# Designing a minibinder against a tetracyclin repressor-like domain

The target is the Tetracyclin repressor-like C-terminal domain-containing protein from Actinomycetes.

Target sequence: MATLRRAAELFTHLVWAPAEHERPGLARLRAVCDAWARYLVEERETFPGGCLFATASIEFDARAGAVREEVARLLRVWRVRLAHDVRVAIGEGELAAGTDVEQVVFELNGIFLALNQQLQLFRDERAVERARRACERLLS

Starting binder, the first template: MTDIEKIVQEVADKLDTSDSDAVAKAAVKVYEKYAKENGVNPDTAESFKMQYEVYSQAMAILEA

Nothing here is measured; every structure and outcome is a computed prediction.

## 1. D43K, F48E and S56W

The binder's loop residue Asp43 forms a salt bridge with target Arg28 and backbone hydrogen bonds with Trp16 and Arg81. On binder helix 3, Phe48 packs against target Thr12, Val77, Trp78 and Arg81, while Ser56 grazes target Arg73. Does combining D43K, F48E and S56W raise predicted binding?

Prediction: It doesn't; it lowers it sharply. No reliable complex emerges. Lysine facing an arginine, and glutamate in a largely nonpolar pocket, are both plausible causes.

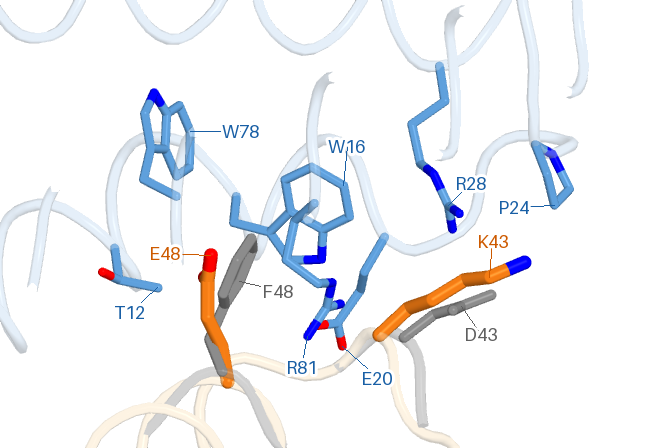
D43K and F48E laid onto the template's pose near target Trp16, Arg28, Trp78 and Arg81, with old side chains gray, new ones orange and target residues blue. The close-ups each come from a single predicted structure, whose polar contacts are dashed; some don't hold up in repeat predictions, and the text doesn't count them.

## 2. A24V and E53D

Binder Ala24, on helix 2, rests against target Arg76, while Glu53, on helix 3, has no steady partner. By your estimate, does A24V with E53D strengthen, weaken or preserve modelled binding?

Prediction: Strengthens, by this estimate, and the mutant becomes the template. Val24 reaches target Val77 and Val80 as well as Arg76, though binder Asp21 loses its salt bridge to that arginine. Asp53 makes no steady contact, so added nonpolar packing seems the likelier explanation, but neither substitution is tested alone.

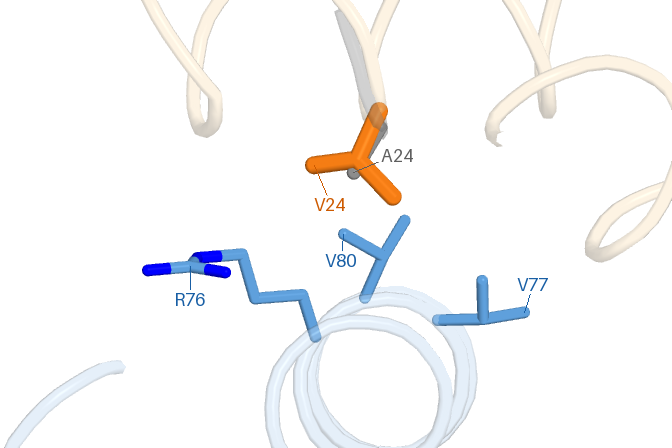
A24V beside target Arg76, Val77 and Val80.

## 3. V24Y, V28L and F48W

On binder helix 2, Val24 covers target Arg76, Val77 and Val80, and Val28 also meets target Val80. Binder Phe48 occupies the pocket by target Trp78. What is your verdict on V24Y, V28L and F48W: a help, a hindrance, or neither for predicted binding?

Prediction: A major hindrance. The binder cannot be placed with confidence. Each side chain grows, which may overcrowd the interface.

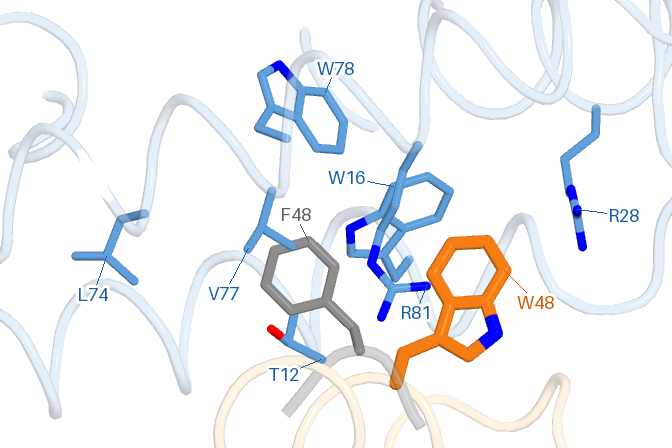
F48W among target Thr12, Trp16, Val77, Trp78 and Arg81.

## 4. D43T, A45H and Y52E

Binder Asp43 pairs with target Arg28. On helix 3, Ala45 touches target Ala17 and has a backbone hydrogen bond with Glu20; binder Tyr52 hydrogen-bonds to target Glu70 and lies against Arg73 and Leu74. Is the effect of D43T, A45H and Y52E on computed affinity positive, negative, or null?

Prediction: Negative. The binder adopts a different pose, with Glu52 forming salt bridges to target Arg79 and Arg87, while binder Thr43 and His45 are largely disengaged. Lost loop contacts and repulsion from target Glu70 may disfavor the original pose.

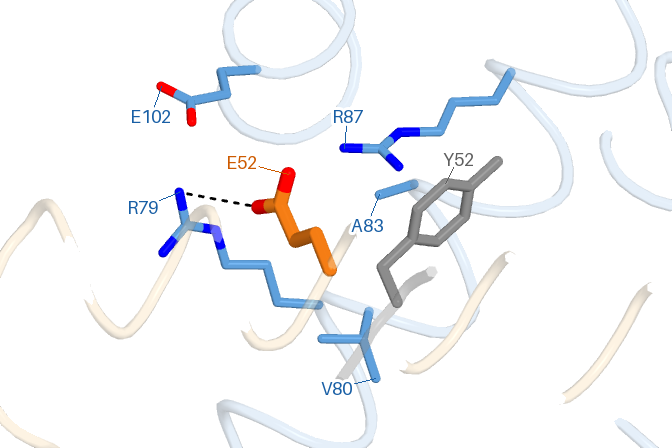
Y52E near target Arg79, Val80, Ala83 and Arg87, with the template laid onto the mutant's pose.

## 5. D21F and S56E

Binder Asp21, on helix 2, only brushes target Arg76, as binder Ser56 does target Arg73. Can you say whether D21F with S56E raises predicted binding?

Prediction: It doesn't; it lowers it. The pose changes, putting Phe21 against target Thr12 and Trp16, with Glu56 hydrogen-bonded to target His84. The new ring may favor a competing arrangement that fits less well overall.

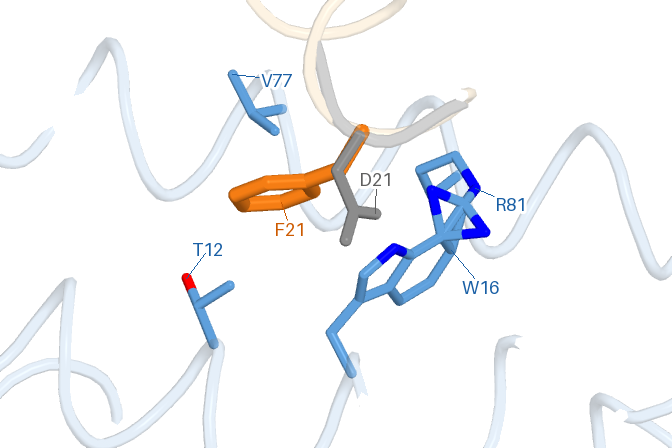
D21F near target Thr12 and Trp16, with the template laid onto the mutant's pose.

## 6. Q51W, Y52F and S56Q

On binder helix 3, Gln51 hydrogen-bonds to target Arg81, Tyr52 does so to target Glu70, and Ser56 skims target Arg73. Would you expect Q51W, Y52F and S56Q to strengthen, weaken or preserve binding?

Prediction: Weaken, and greatly, by this estimate. No dependable pose is found. Removing the amide and hydroxyl that bond to the target, while adding a bulky tryptophan, could account for this.

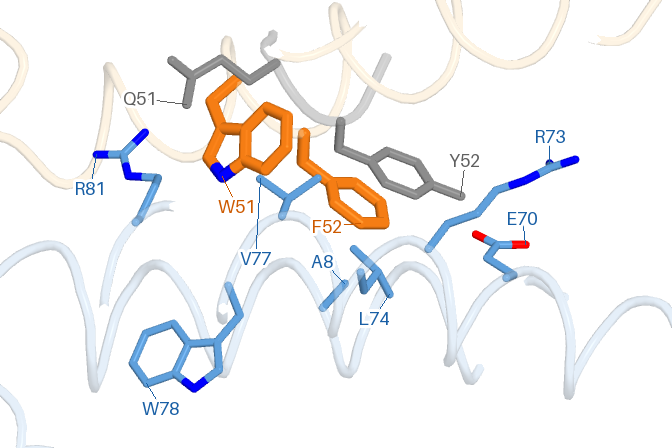
Y52F and Q51W laid onto the template's pose near target Glu70, Leu74, Val77 and Arg81.

## 7. P42L, Q51L and Y52V

The binder's loop residue Pro42 lightly touches target Arg81, and its Gln51 and Tyr52 bond to target Arg81 and Glu70, respectively. Are P42L, Q51L and Y52V a help, a hindrance, or neither for modelled binding?

Prediction: A large hindrance. Leu42 makes a backbone hydrogen bond with target Arg81, Leu51 meets target Val77, and Val52 meets target Leu74 and Val77. These gains apparently cannot offset the lost hydrogen bonds, including binder Asp43's to target Arg81, and helix 2's reduced packing against target Arg76 and Val80.

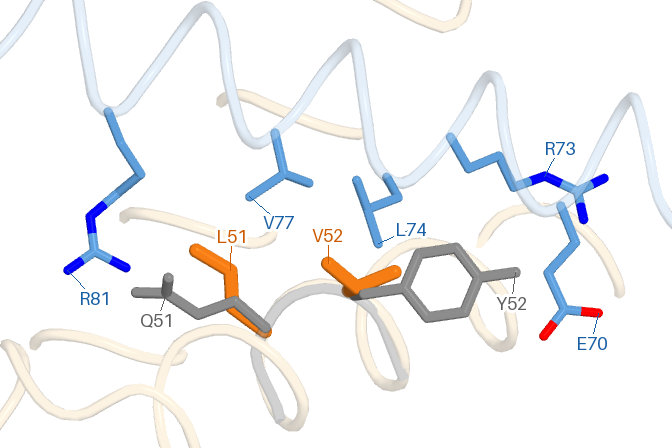
Y52V and Q51L beside target Glu70, Leu74, Val77 and Arg81.

## 8. V24A, Y52L and S56T

Binder Val24 lies on target Arg76, Val77 and Val80. Binder Tyr52 engages target Glu70, Leu74 and Arg73, which binder Ser56 hardly reaches. Is the effect of V24A, Y52L and S56T on predicted affinity positive, negative, or null?

Prediction: Roughly null, so the template stays. Ala24 gives up most of its packing, and Leu52 retains target Arg73 and Leu74 without the hydrogen bond. In possible compensation, binder Thr56 packs against target Arg73, binder Phe48 reaches target Leu74, and binder Asp21 regains its salt bridge to target Arg76.

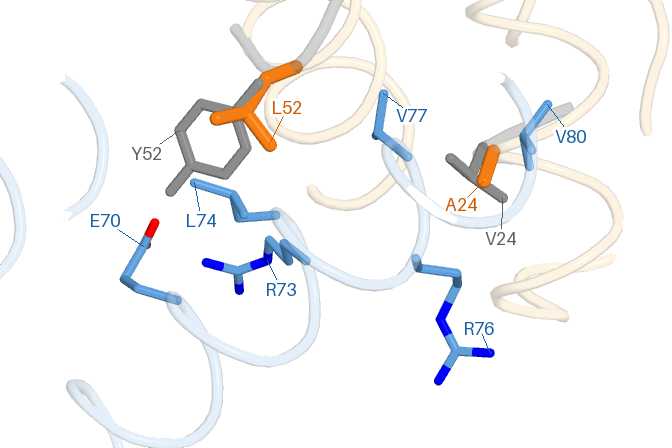
Y52L and V24A with target Glu70, Arg73, Leu74, Arg76 and Val80.

## 9. S20P, K49M and S56T

Binder Ser20, on helix 2, sits against target Arg76. On helix 3, Lys49 has no steady contact and Ser56 grazes target Arg73. What is your best estimate: do S20P, K49M and S56T strengthen, weaken or preserve computed binding?

Prediction: They strengthen it greatly, by this estimate, and all are carried forward. Pro20 stays on target Arg76, Met49 packs against target Arg5, Ala8, Glu9 and Thr12, and Thr56 hydrogen-bonds to target Arg73. Target Arg81 trades hydrogen bonds with binder Asp43, Thr44 and Gln51 for salt bridges with binder Glu32 and Asp43. Methionine plausibly helps by covering fresh surface without bringing a positive charge near target Arg5, though its share is not isolated.

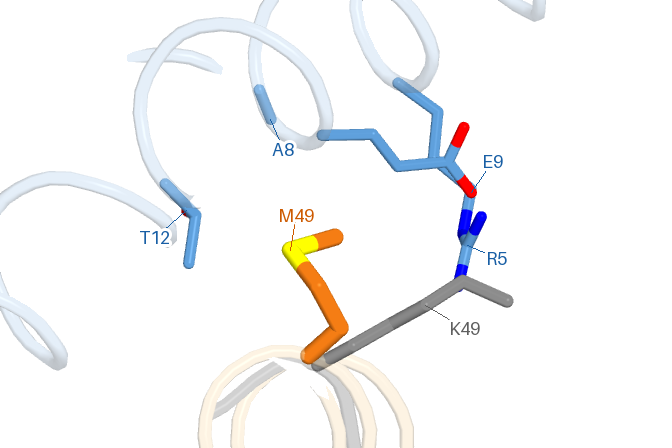
K49M beside target Arg5, Ala8, Glu9 and Thr12.

## 10. D43Q, A45K and Y55P

Binder Asp43 pairs with target Arg28 and Arg81, and binder Ala45 meets target Ala17 and Glu20. Tyr55, on binder helix 3, lies across target Arg73, Arg76 and Val77. What is your verdict on D43Q, A45K and Y55P for predicted binding: help, hindrance, or neither?

Prediction: A severe hindrance. The mutant has no convincing pose. Glutamine cannot form the salt bridges, and proline both removes a broad ring and probably distorts the helix.

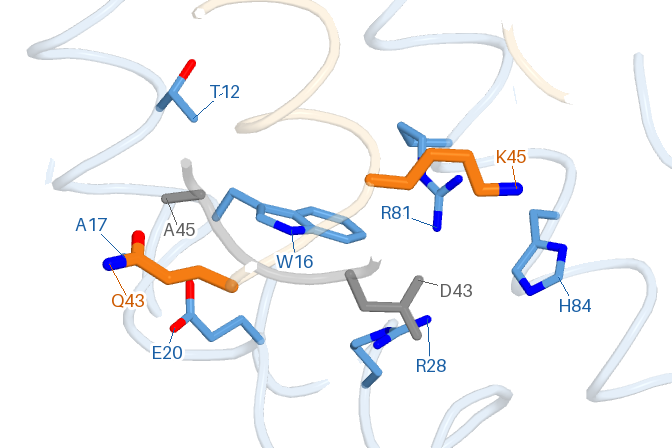
D43Q and A45K laid onto the template's pose near target Trp16, Glu20, Arg28 and Arg81.

## 11. V24M, T44H and M49F

In the binder, Val24 covers the patch around target Val80, loop residue Thr44 touches target Glu20, and Met49 lies along target Arg5, Ala8, Glu9 and Thr12. Is the effect of V24M, T44H and M49F on modelled affinity positive, negative, or null?

Prediction: Strongly negative. Larger or stiffer side chains may not fit these sites, but without a trustworthy pose the contacts cannot show why.

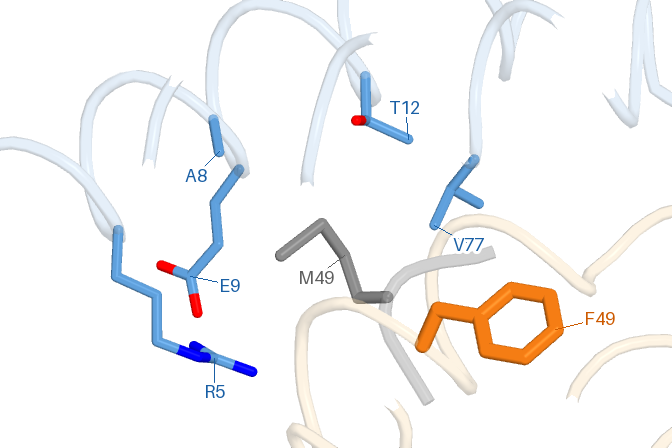
M49F laid onto the template's pose near target Arg5, Ala8, Glu9 and Thr12.

## 12. A45V, F48L and Q51S

Binder Ala45 adjoins target Ala17 and Glu20, and binder Phe48 nestles among target Thr12, Trp16, Leu74, Val77, Trp78 and Arg81. Binder Gln51 now only skims target Val77 and Arg81. Do A45V, F48L and Q51S raise predicted binding?

Prediction: They don't; they lower it steeply. The binder's placement becomes uncertain. Leucine may underfill the phenylalanine's pocket, and branched valine may sit poorly at the start of helix 3.

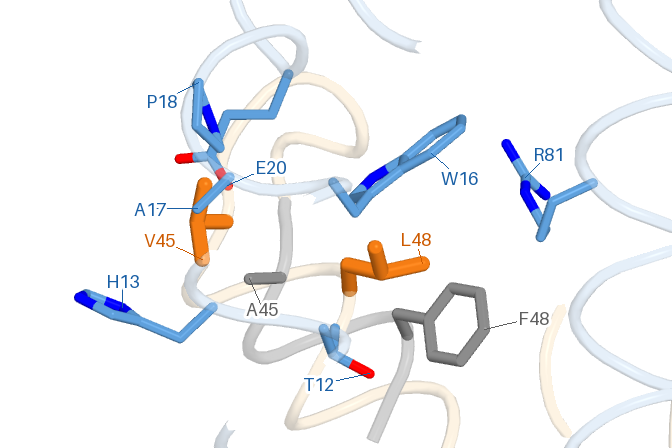
F48L and A45V laid onto the template's pose near target Thr12, Trp16, Ala17 and Glu20.

## 13. A12V, E32N and A45H

In the binder, Ala12 on helix 1 has no steady target contact, Glu32 on helix 2 pairs with target Arg81, and Ala45 meets target Ala17 and Glu20. Would you estimate that A12V, E32N and A45H strengthen, weaken or preserve modelled binding?

Prediction: Strengthen, by this estimate, giving a new template. His45 packs against target Thr12, His13, Trp16 and Ala17 and hydrogen-bonds to His13 and Glu20. Binder Val12 and Asn32 make no steady contact. Target Arg81 exchanges its salt bridges for backbone hydrogen bonds with binder Asp43 and Thr44, while binder Glu46 comes close to the like-charged target Glu20. Histidine's polar ring seems to suit this mixed surface, but A45H also appears in mutant 4, so any benefit probably depends on the surrounding residues.

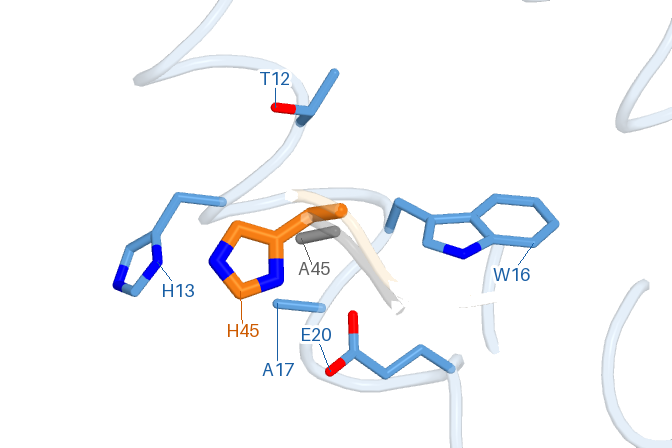
A45H among target Thr12, His13, Trp16, Ala17 and Glu20.

## 14. D43E, H45L and F48W

In the binder, Asp43 pairs with target Arg28, His45 bonds to target His13 and Glu20, and Phe48 sits by target Trp78. Are D43E, H45L and F48W a help, a hindrance, or neither for computed binding?

Prediction: A serious hindrance. No credible complex results. Leucine cannot make histidine's side-chain hydrogen bonds, and tryptophan may be too large for the pocket, which would also fit mutant 3.

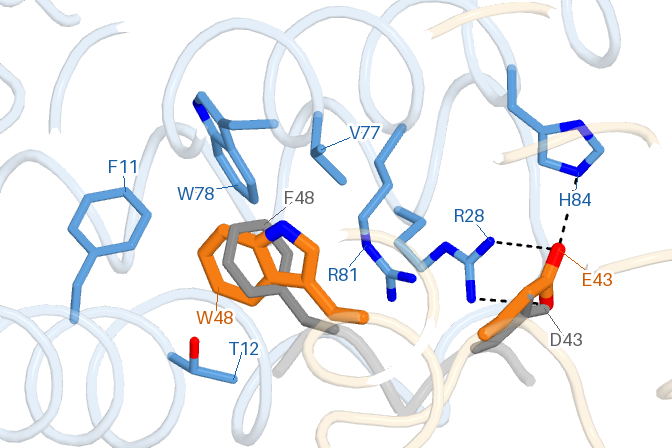
F48W and D43E near target Thr12, Arg28, Trp78 and Arg81.

## 15. Y52N and Y55D

Binder Tyr52 and Tyr55 together cover target Arg73, Leu74, Arg76 and Val77, and the former bonds to target Glu70. Is the effect of Y52N with Y55D on predicted affinity positive, negative, or null?

Prediction: Negative, by a wide margin. Asn52 keeps only target Leu74, and Asp55 scarcely reaches the target. Binder Met59 gains packing against target Arg73, but binder Thr56 loses its hydrogen bond there and binder His45 leaves target Trp16. Short polar side chains probably cannot replace the rings' broad coverage.

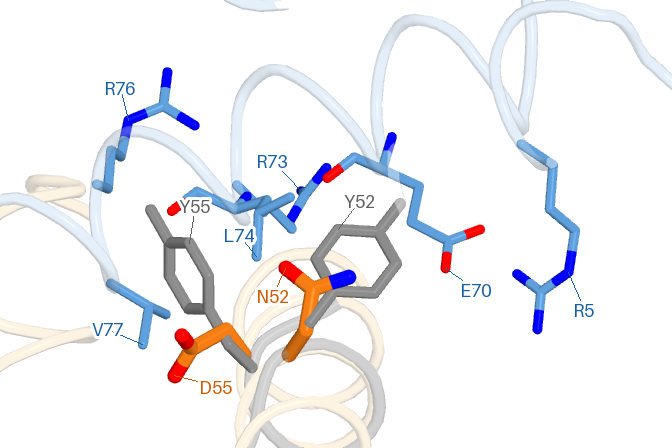
Y52N and Y55D beside target Glu70, Arg73, Leu74, Arg76 and Val77.

## 16. D21Y, M49A and Q51D

In this template, Asp21 forms a salt bridge with target Arg76, Met49 lies on target Arg5, Ala8 and Glu9, and Gln51 hydrogen-bonds to target Arg81. Can you say whether D21Y, M49A and Q51D raise modelled binding?

Prediction: They don't; they lower it greatly. No pose is well supported. Losing both the salt bridge and methionine's reach is a reasonable explanation.

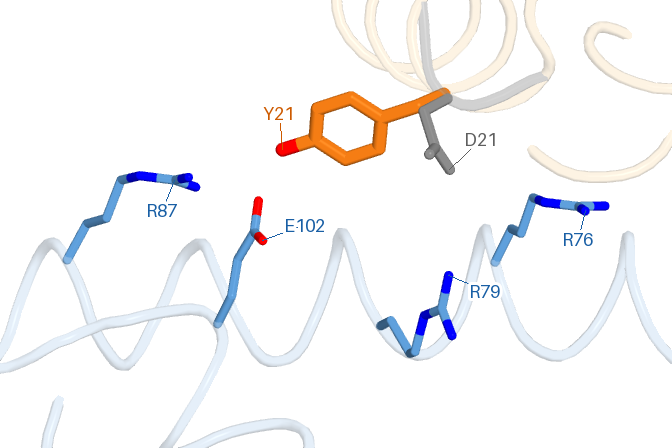
D21Y laid onto the template's pose near target Arg76 and Arg79.

## 17. K25Y and Y52K

Binder Lys25, on helix 2, just brushes target Val80, while binder Tyr52 engages target Glu70, Arg73 and Leu74. By your estimate, does K25Y with Y52K strengthen, weaken or preserve predicted binding?

Prediction: Weakens, by this estimate. Tyr25 finds no steady partner. Lys52 keeps the packing and forms a salt bridge with target Glu70, but lies close to target Arg5. That repulsion, with the loss of binder Thr56's hydrogen bond to target Arg73, may outweigh the bridge and some extra packing by binder Phe48 and Met49.

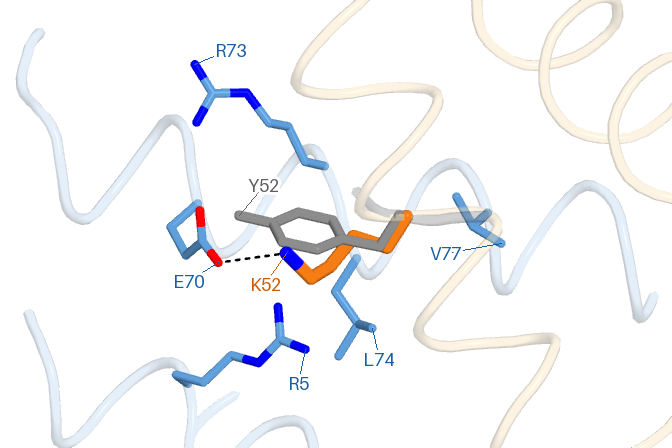
Y52K near target Arg5, Glu70, Arg73 and Leu74.

## What the target wants from a binder

The best design is mutant 13, predicted to bind far better than the starting binder and modelled with a confident interface. It carries A12V, S20P, A24V, E32N, A45H, K49M, E53D and S56T.

Final sequence: MTDIEKIVQEVVDKLDTSDPDAVVKAAVKVYNKYAKENGVNPDTHESFMMQYDVYTQAMAILEA

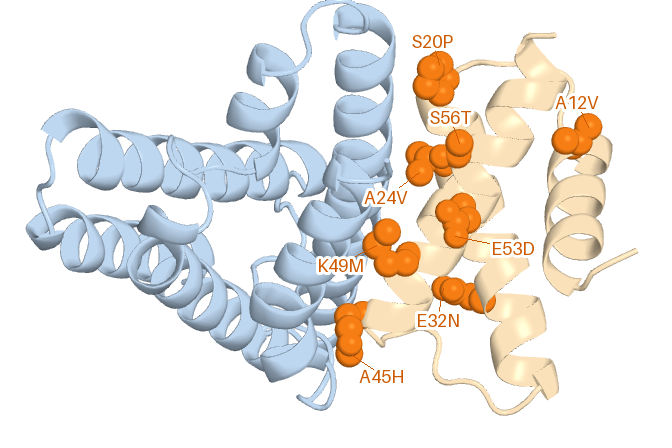
The final complex, with the target pale blue, the binder pale orange and side chains that differ from the start as orange spheres.

Every mutant combines substitutions, so preferences at single positions are inferred. The predictions favor an interface carried by binder helix 3, with Phe48 in the pocket formed by target Thr12, Val77, Trp78 and Arg81. They favor tyrosines at binder positions 52 and 55 over target Arg73 and its nonpolar neighbors, though leucine at 52 is tolerated in one combination. Around this core, they favor a hydrogen-bonding ring at 45, a flexible nonpolar chain at 49, glutamine at 51 and threonine at 56.

On binder helix 2, compact valines at 24 and 28 appear to suit the patch around target Val80. Binder aspartates at 21, 43 and 53 complement target Arg76, Arg28 and Arg5, respectively, in the final model.

The predictions argue against resizing or charging binder Phe48, replacing Asp43, enlarging the helix 2 valines, putting an aromatic ring at 21, placing either charge at 52, or trading Tyr55 for proline or a short acid.